# Editing a nanobody against the transcription modulator YdgT

The binding site on YdgT, a transcription modulator from Enterobacteriaceae, poses a problem of mixed chemistry. Its largely helical surface places aliphatic and aromatic side chains among acids and arginines, so a binder must cover nonpolar patches while accommodating both signs of charge.

Target sequence: MTVLDYLLKFRKVSSLDNLEKLYDHLNYSLTNTEELINMYRAADHRRAELVSGGRLYDVGQVPKSVWRFVQ

Starting nanobody: QVQLQESGGGLVQAGGSLRLSCAASERADIFEVVGWFRQGPGKEREFAAAITIKVPFTYYADSVKGRFTISRDNDKNTVYLQMNSLKPDDTAVYYCAAIRWTLLDRLEDIYHYLYWGQGTQVTVSS

Co-folded model of the target and the binder:
């Protein structure tokens, strides 16, 4: 699965709490390095969207100013 | 409270080597990344290297690439920084730090690191 494929899965949830539950499940179940890296990048992107009030950004288009709110 | 503790600093001649260690005071299952930062005399704290916990993804500052190697002993929950070919410009206080999230494309960004050690002095003499 690509970064976008994982991002679309994470976009089915609308809260940070539910995002982290889905992330923890995938982090436990995935063993392939490339899949884990793609999943991590998608989770990072979705965290940025959720801290921006749920605003959607295309992959690679999250503004630098948003990343400071991901903690 | 999770605390990080550095060790292995000291005085070394130029061209020499040191290995720094970073250990948690308690097991910190919440860390996804451990990194090393350094602060030289009169300089701001700068990124040196980082490693992710589950996948051994590593990232290095250009100034240390090829000379420093970051690694992890998963059984001991300890991260190491092997520093080779040391130069006087490497003189700094070295800090280990951790991020709760992977933030793979942001590993050099100091403001994401929430957990910090006290620092260990490395002095490289000419």

All structures and outcomes here are computed, and none has been measured. Numbering is sequential along each chain and follows no antibody scheme. Every edit is in the binder, and each variant is compared with the parent sequence, the best design up to that point.

## V55I

Binder Val55, in CDR2, rests against target Thr33 and Leu36. With isoleucine, predicted affinity is essentially unchanged, and the parent sequence stays. The longer side chain also reaches target Ile37 and Tyr40, so this patch appears to tolerate an extra carbon without rewarding it.

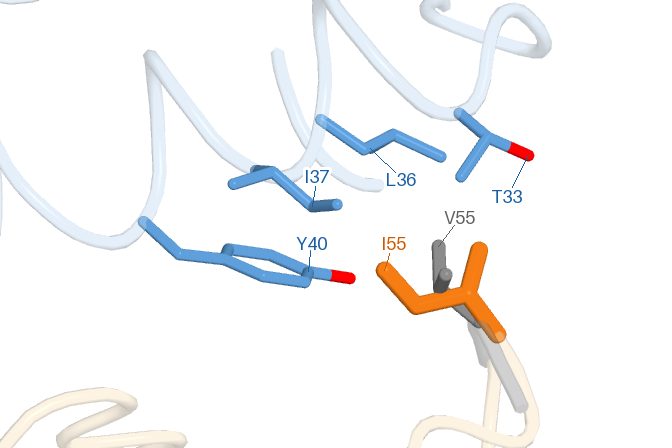
V55I with target Thr33, Leu36, Ile37 and Tyr40; close-ups show the old side chain gray, the new one orange and target residues blue. Only one of the repeated predictions is pictured each time, with dashes for its possible hydrogen bonds; the discussion ignores those that don't recur across predictions.

## T102L and Y111D

In CDR3, binder Thr102 contacts target Tyr40, and binder Tyr111 contacts target Arg68. The variant ranks about the same and is not kept. Leu102 adds target Tyr23, Asp111 finds no steady partner, and binder Val55 loses its contacts. The two edits could be individually neutral or could cancel.

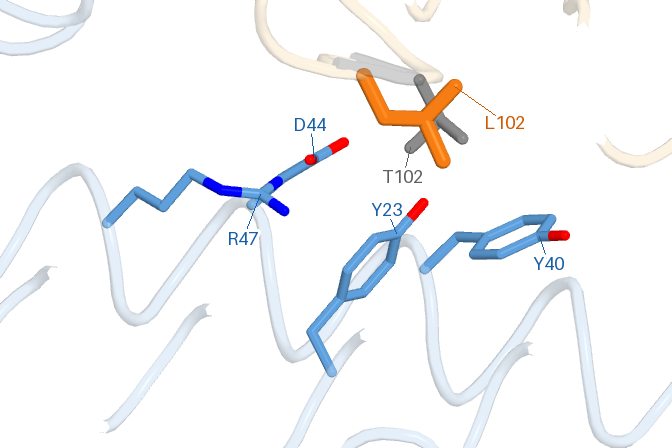
T102L with target Tyr23, Tyr40, Asp44 and Arg47.

## R106H and L114F

Binder Arg106 lies against target Trp67, while binder Leu114 only grazes target Gln71, both from CDR3. There is no clear predicted gain or loss, so neither edit is retained. His106 adds a hydrogen bond to Trp67 and Phe114 makes no lasting contact, with no evident net benefit.

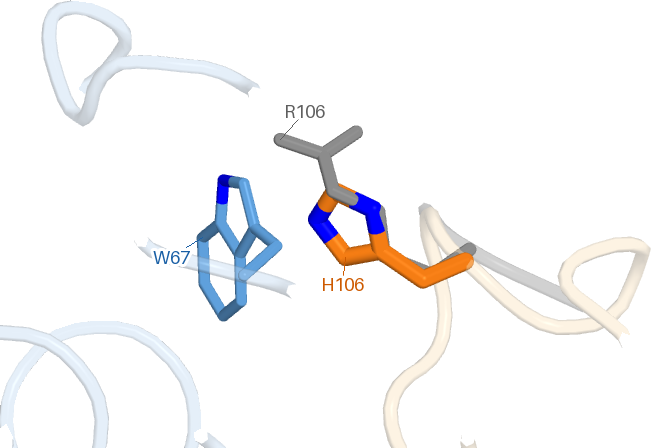
R106H with target Trp67.

## F57T and L104A

Binder Phe57, in CDR2, brushes target Ile37. Binder Leu104, in CDR3, contacts target Ile37, Tyr40 and Arg41, and its backbone hydrogen-bonds to target Asp44. The ranking holds level and the parent sequence stays. Neither new residue steadily touches the target, but the nanobody adopts a different pose, so the tie says little about Leu104's value in the original one.

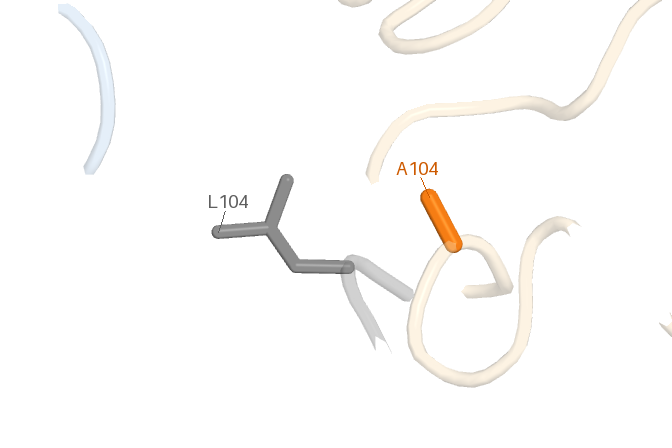
L104A, with the parent binder superposed on the variant's pose and no target residue near enough to draw.

## V55D

This edit puts a carboxylate where binder Val55 meets target Thr33 and Leu36. Predicted affinity falls, and the variant is dropped. It cannot be docked with confidence, but the cost of burying a charge against a largely nonpolar patch is a plausible cause.

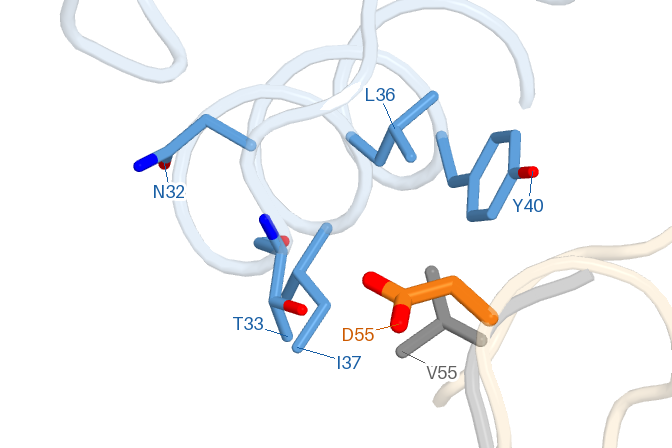
V55D superposed on the parent's pose, with target Asn32, Thr33, Leu36, Ile37 and Tyr40.

## L114F

Binder Leu114, at the fringe of target Gln71, now changes alone. The variant is a poorer predicted binder and is discarded. No reliable pose emerges, so contacts explain neither this loss nor the earlier tie alongside R106H.

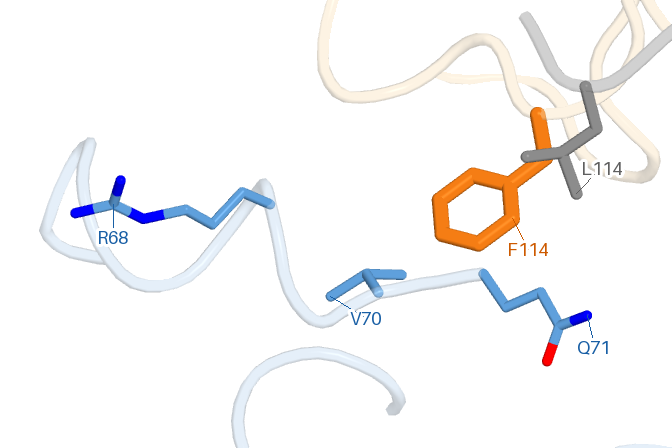
L114F with target Arg68, Val70 and Gln71.

## W101R

Binder Trp101, in CDR3, contacts target Glu20, Arg47 and Gln71 and hydrogen-bonds to the Gln71 backbone. Predicted affinity rises with arginine, and this variant becomes the parent sequence. Arg101 forms salt bridges with target Glu20 and Asp24 and lies against target Tyr23 and Arg47. Pairing with two acids probably outweighs both the nearby positive charge of Arg47 and the loss of the indole.

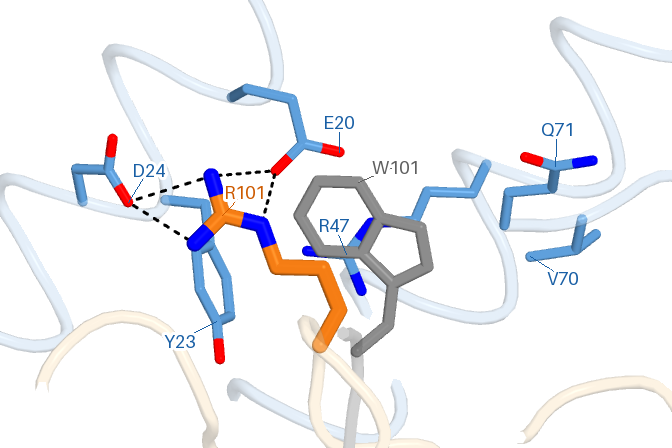
W101R with target Glu20, Tyr23, Asp24, Arg47, Val70 and Gln71.

## D105M

Binder Asp105, in CDR3, forms a salt bridge with target Arg41. Methionine brings a predicted gain and is carried forward. Met105 packs against target Asp44 and Trp67, and its backbone hydrogen-bonds to Asp44. A neutral, flexible side chain may suit a spot between an acid and an indole better than a carboxylate does, even at the price of a salt bridge.

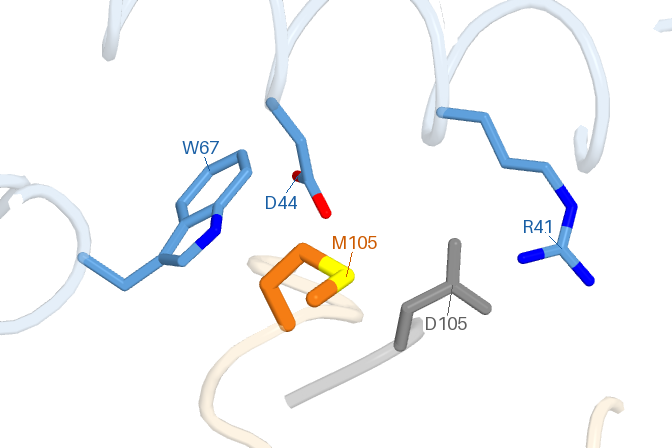
D105M with target Arg41, Asp44 and Trp67.

## T102L

Binder Thr102 now touches target Tyr40 and makes a backbone hydrogen bond to target Arg47. With leucine alone, the variant ranks far worse and is rejected. Leu102 keeps both interactions, although binder Leu104 loses target Arg41. So small a change in contacts hardly explains the size of the loss.

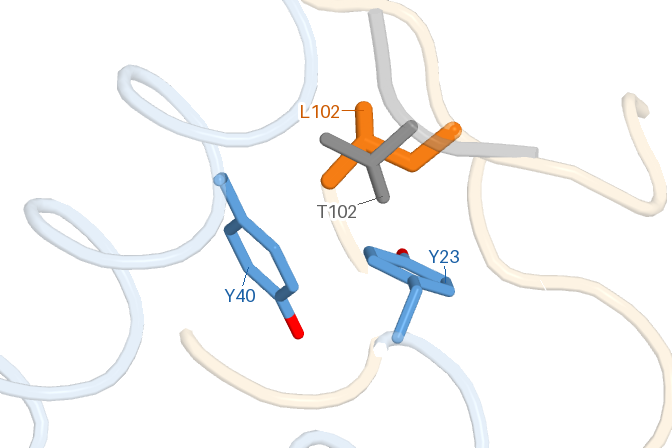
T102L with target Tyr23 and Tyr40.

## E32Y and R106Y

Binder Glu32, in CDR1, hydrogen-bonds to target Tyr23 and Asn27 and sits near the like charge of target Asp24. Binder Arg106 hydrogen-bonds to the backbone of target Val70. The variant is expected to be a much weaker binder and is set aside. Its pose is uncertain, and although two bulky rings could disrupt these polar contacts, neither edit can be singled out.

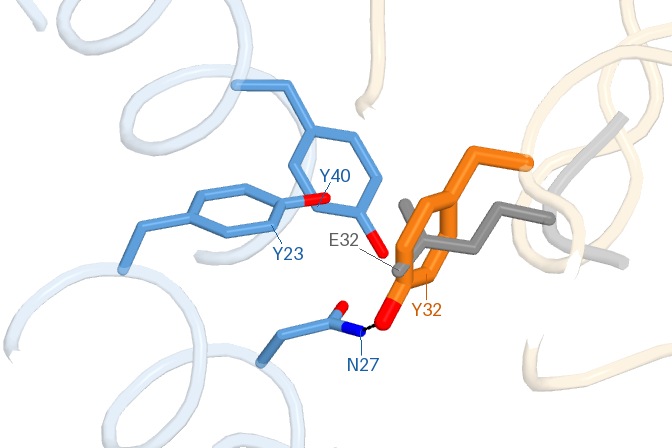
E32Y with target Tyr23, Asn27 and Tyr40.

## V55M

Methionine replaces binder Val55 against target Thr33 and Leu36. The result is a predicted loss, so valine stays. Met55 touches the same two residues, while binder Leu104 loses target Arg41. Taken with the isoleucine and aspartate variants, this suggests a preference for a compact, beta-branched, nonpolar side chain.

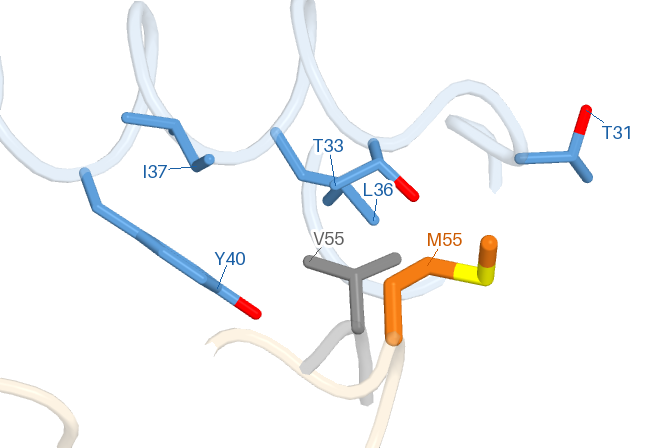
V55M with target Thr31, Thr33, Leu36, Ile37 and Tyr40.

## Y111D

Binder Tyr111 has no steady target contact in the current parent sequence. The aspartate variant ranks better and takes over as parent. Asp111 has no steady partner either, so direct contacts do not account for the gain. An indirect effect is possible, since binder Glu32 no longer sits close to target Asp24.

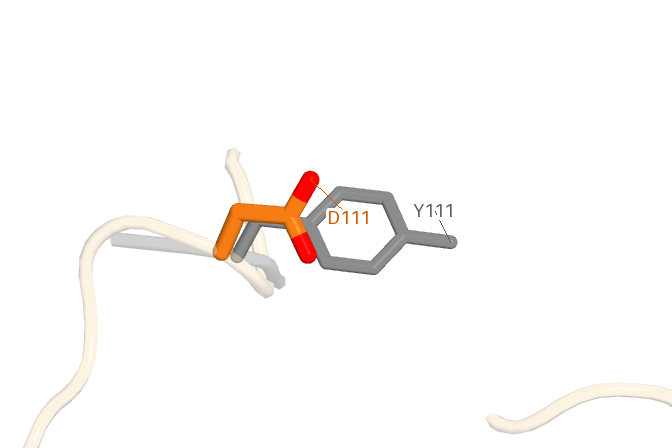
Y111D, with no target residue near enough to draw.

## H112N

Binder His112, in CDR3, rests on target Gln71. Predicted affinity falls with asparagine, and the edit is dropped. Asn112 only skims Gln71, binder Lys54 loses a hydrogen bond to the backbone of target Asn27, and binder Glu32 again approaches target Asp24. Other contacts are gained, however, leaving the cause unclear.

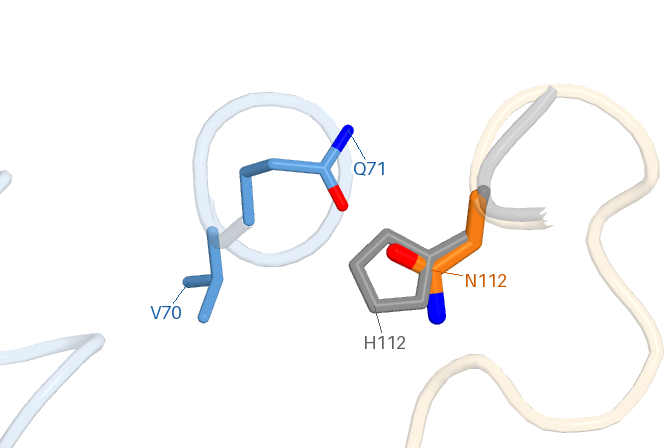
H112N with target Val70 and Gln71.

## L103I

Binder Leu103, in CDR3, contacts target Asp44 and Val70. The isoleucine variant is a better predicted binder and becomes the parent sequence. Ile103 keeps Val70 and trades Asp44 for target Arg47 and Gln71, while binder Thr102 gains a hydrogen bond to target Tyr23. Branching nearer the backbone may seat this stretch of the loop more favorably.

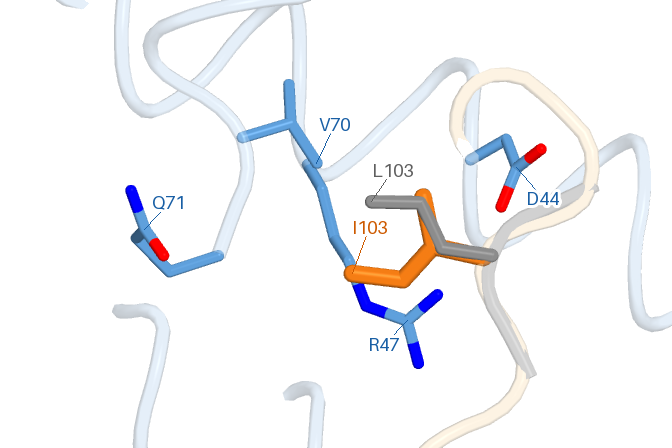
L103I with target Asp44, Arg47, Val70 and Gln71.

## E32T

Binder Glu32 packs against and hydrogen-bonds to target Tyr23, still close to target Asp24. Threonine causes a large predicted loss and is not kept. Thr32 scarcely reaches target Tyr23 and Asn27, and binder Arg101 loses contact with target Arg47. Glutamate's reach and hydrogen bonding seem to matter more than any repulsion from Asp24.

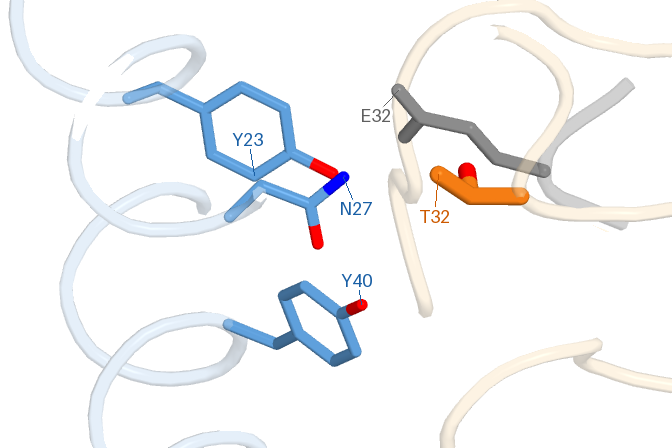
E32T with target Tyr23, Asn27 and Tyr40.

## T102Q

Binder Thr102 hydrogen-bonds to target Tyr23, touches target Tyr40 and bonds through its backbone to target Arg47. Predicted affinity falls sharply with glutamine, so the parent sequence stands. Gln102 keeps Tyr40 but bonds to Tyr23 through its backbone and loses the Arg47 bond, and both neighboring binder residues shed contacts. Polarity alone appears insufficient here, and a longer side chain may displace the loop.

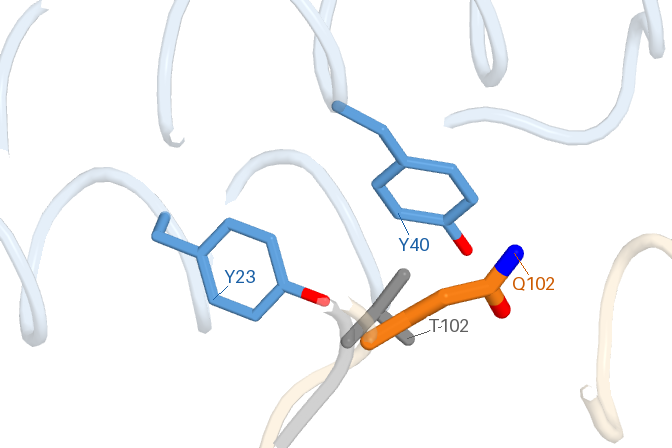
T102Q with target Tyr23 and Tyr40.

## I30S and H112L

Binder Ile30, in CDR1, has no steady target contact, and binder His112 rests on target Gln71. The variant is expected to be a stronger binder, and both edits are carried forward. Neither new residue steadily touches the target, but binder Lys54 gains hydrogen bonds to the backbone of target Asn27 and Tyr28. The benefit may be indirect and cannot be assigned to either edit.

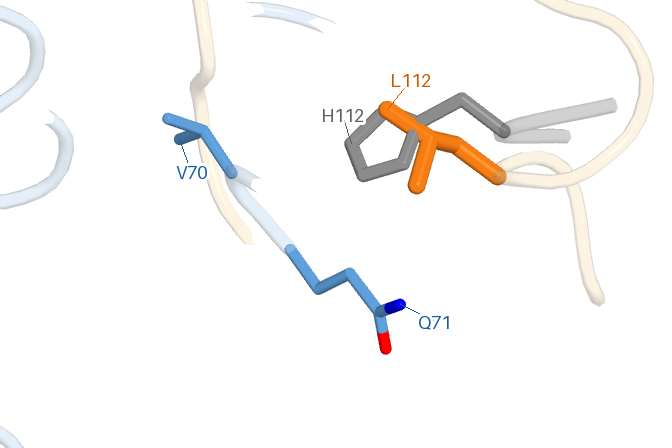
H112L with target Val70 and Gln71.

## F57T and T102L

Binder Phe57 now packs against target Ile37, and binder Thr102 engages target Tyr23, Tyr40 and Arg47. The variant ranks worse and is discarded. Thr57 still touches Ile37, but Leu102 lacks the Tyr23 hydrogen bond, and binder Lys54 loses its bonds to the backbone of target Asn27, Tyr28 and Leu30. These polar losses may contribute, though the edits are not separated here.

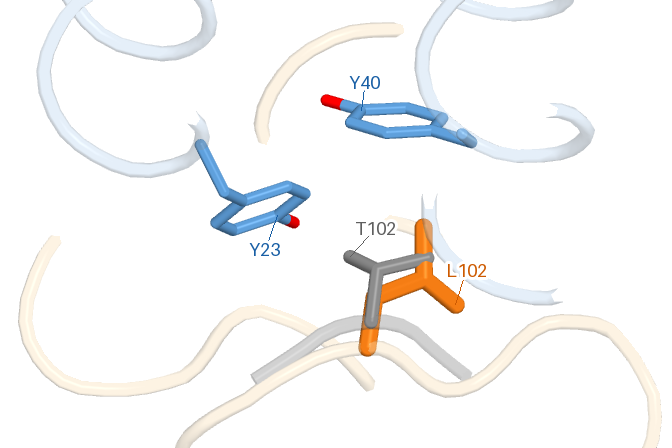
T102L with target Tyr23 and Tyr40.

## T102L

Leucine alone replaces binder Thr102, with its contacts to target Tyr23, Tyr40 and Arg47. Predicted affinity falls, and threonine is retained. Leu102 keeps Tyr40 and Arg47 but loses the Tyr23 hydrogen bond, so F57T is not needed to produce a loss. Leucine also ranked worse before that bond appeared, which suggests that threonine's small, branched shape matters too. The early tie alongside Y111D may reflect offsetting effects or the different parent sequence.

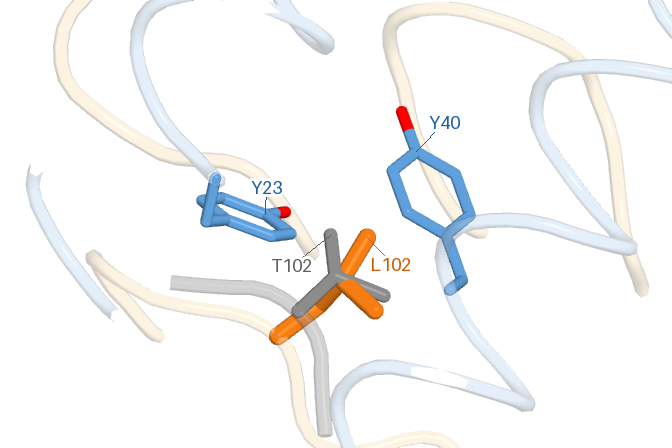
T102L with target Tyr23 and Tyr40.

## What the predictions favor at this site

The best design carries I30S, W101R, L103I, D105M, Y111D and H112L. It ranks far better than the start, and its modelled interface is confident.

Final sequence: QVQLQESGGGLVQAGGSLRLSCAASERADSFEVVGWFRQGPGKEREFAAAITIKVPFTYYADSVKGRFTISRDNDKNTVYLQMNSLKPDDTAVYYCAAIRRTILMRLEDIDLYLYWGQGTQVTVSS

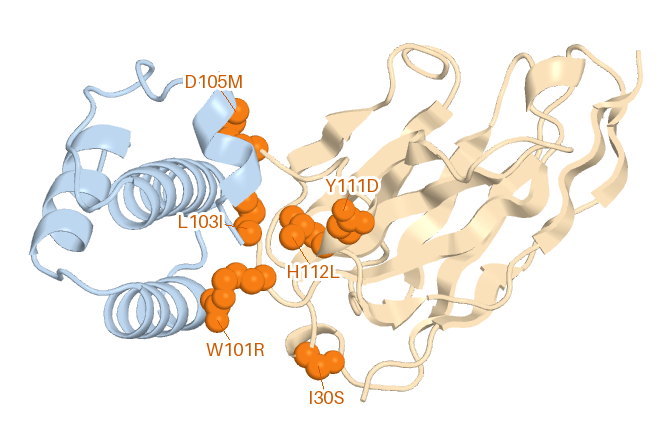
The final complex, with the target pale blue, the binder pale orange and side chains that differ from the start as orange spheres.

Binder CDR3 carries much of the interface. The predictions favor arginine at 101 to pair with target Glu20 and Asp24, small polar threonine at 102 by target Tyr23 and Tyr40, isoleucine at 103 against target Val70 and Gln71, and neutral methionine at 105 against target Asp44 and Trp67. Binder Leu104 covers target Tyr40 and binder Arg106 bonds to the target Val70 backbone, though neither was changed alone.

In the other binder loops, the predictions favor glutamate at 32, reaching target Tyr23 and Asn27, and valine or isoleucine at 55, against target Thr33 and Leu36. Binder Lys54 and Phe57 complete that side, bonding to the target backbone and covering target Ile37, respectively. Binder Asp111 and the Ser30 and Leu112 pair are favored without steady contacts of their own.

The changes to avoid, by these predictions, are leucine or glutamine at binder position 102, a short side chain such as threonine at 32, aspartate or methionine at 55, asparagine at 112 and phenylalanine on its own at 114.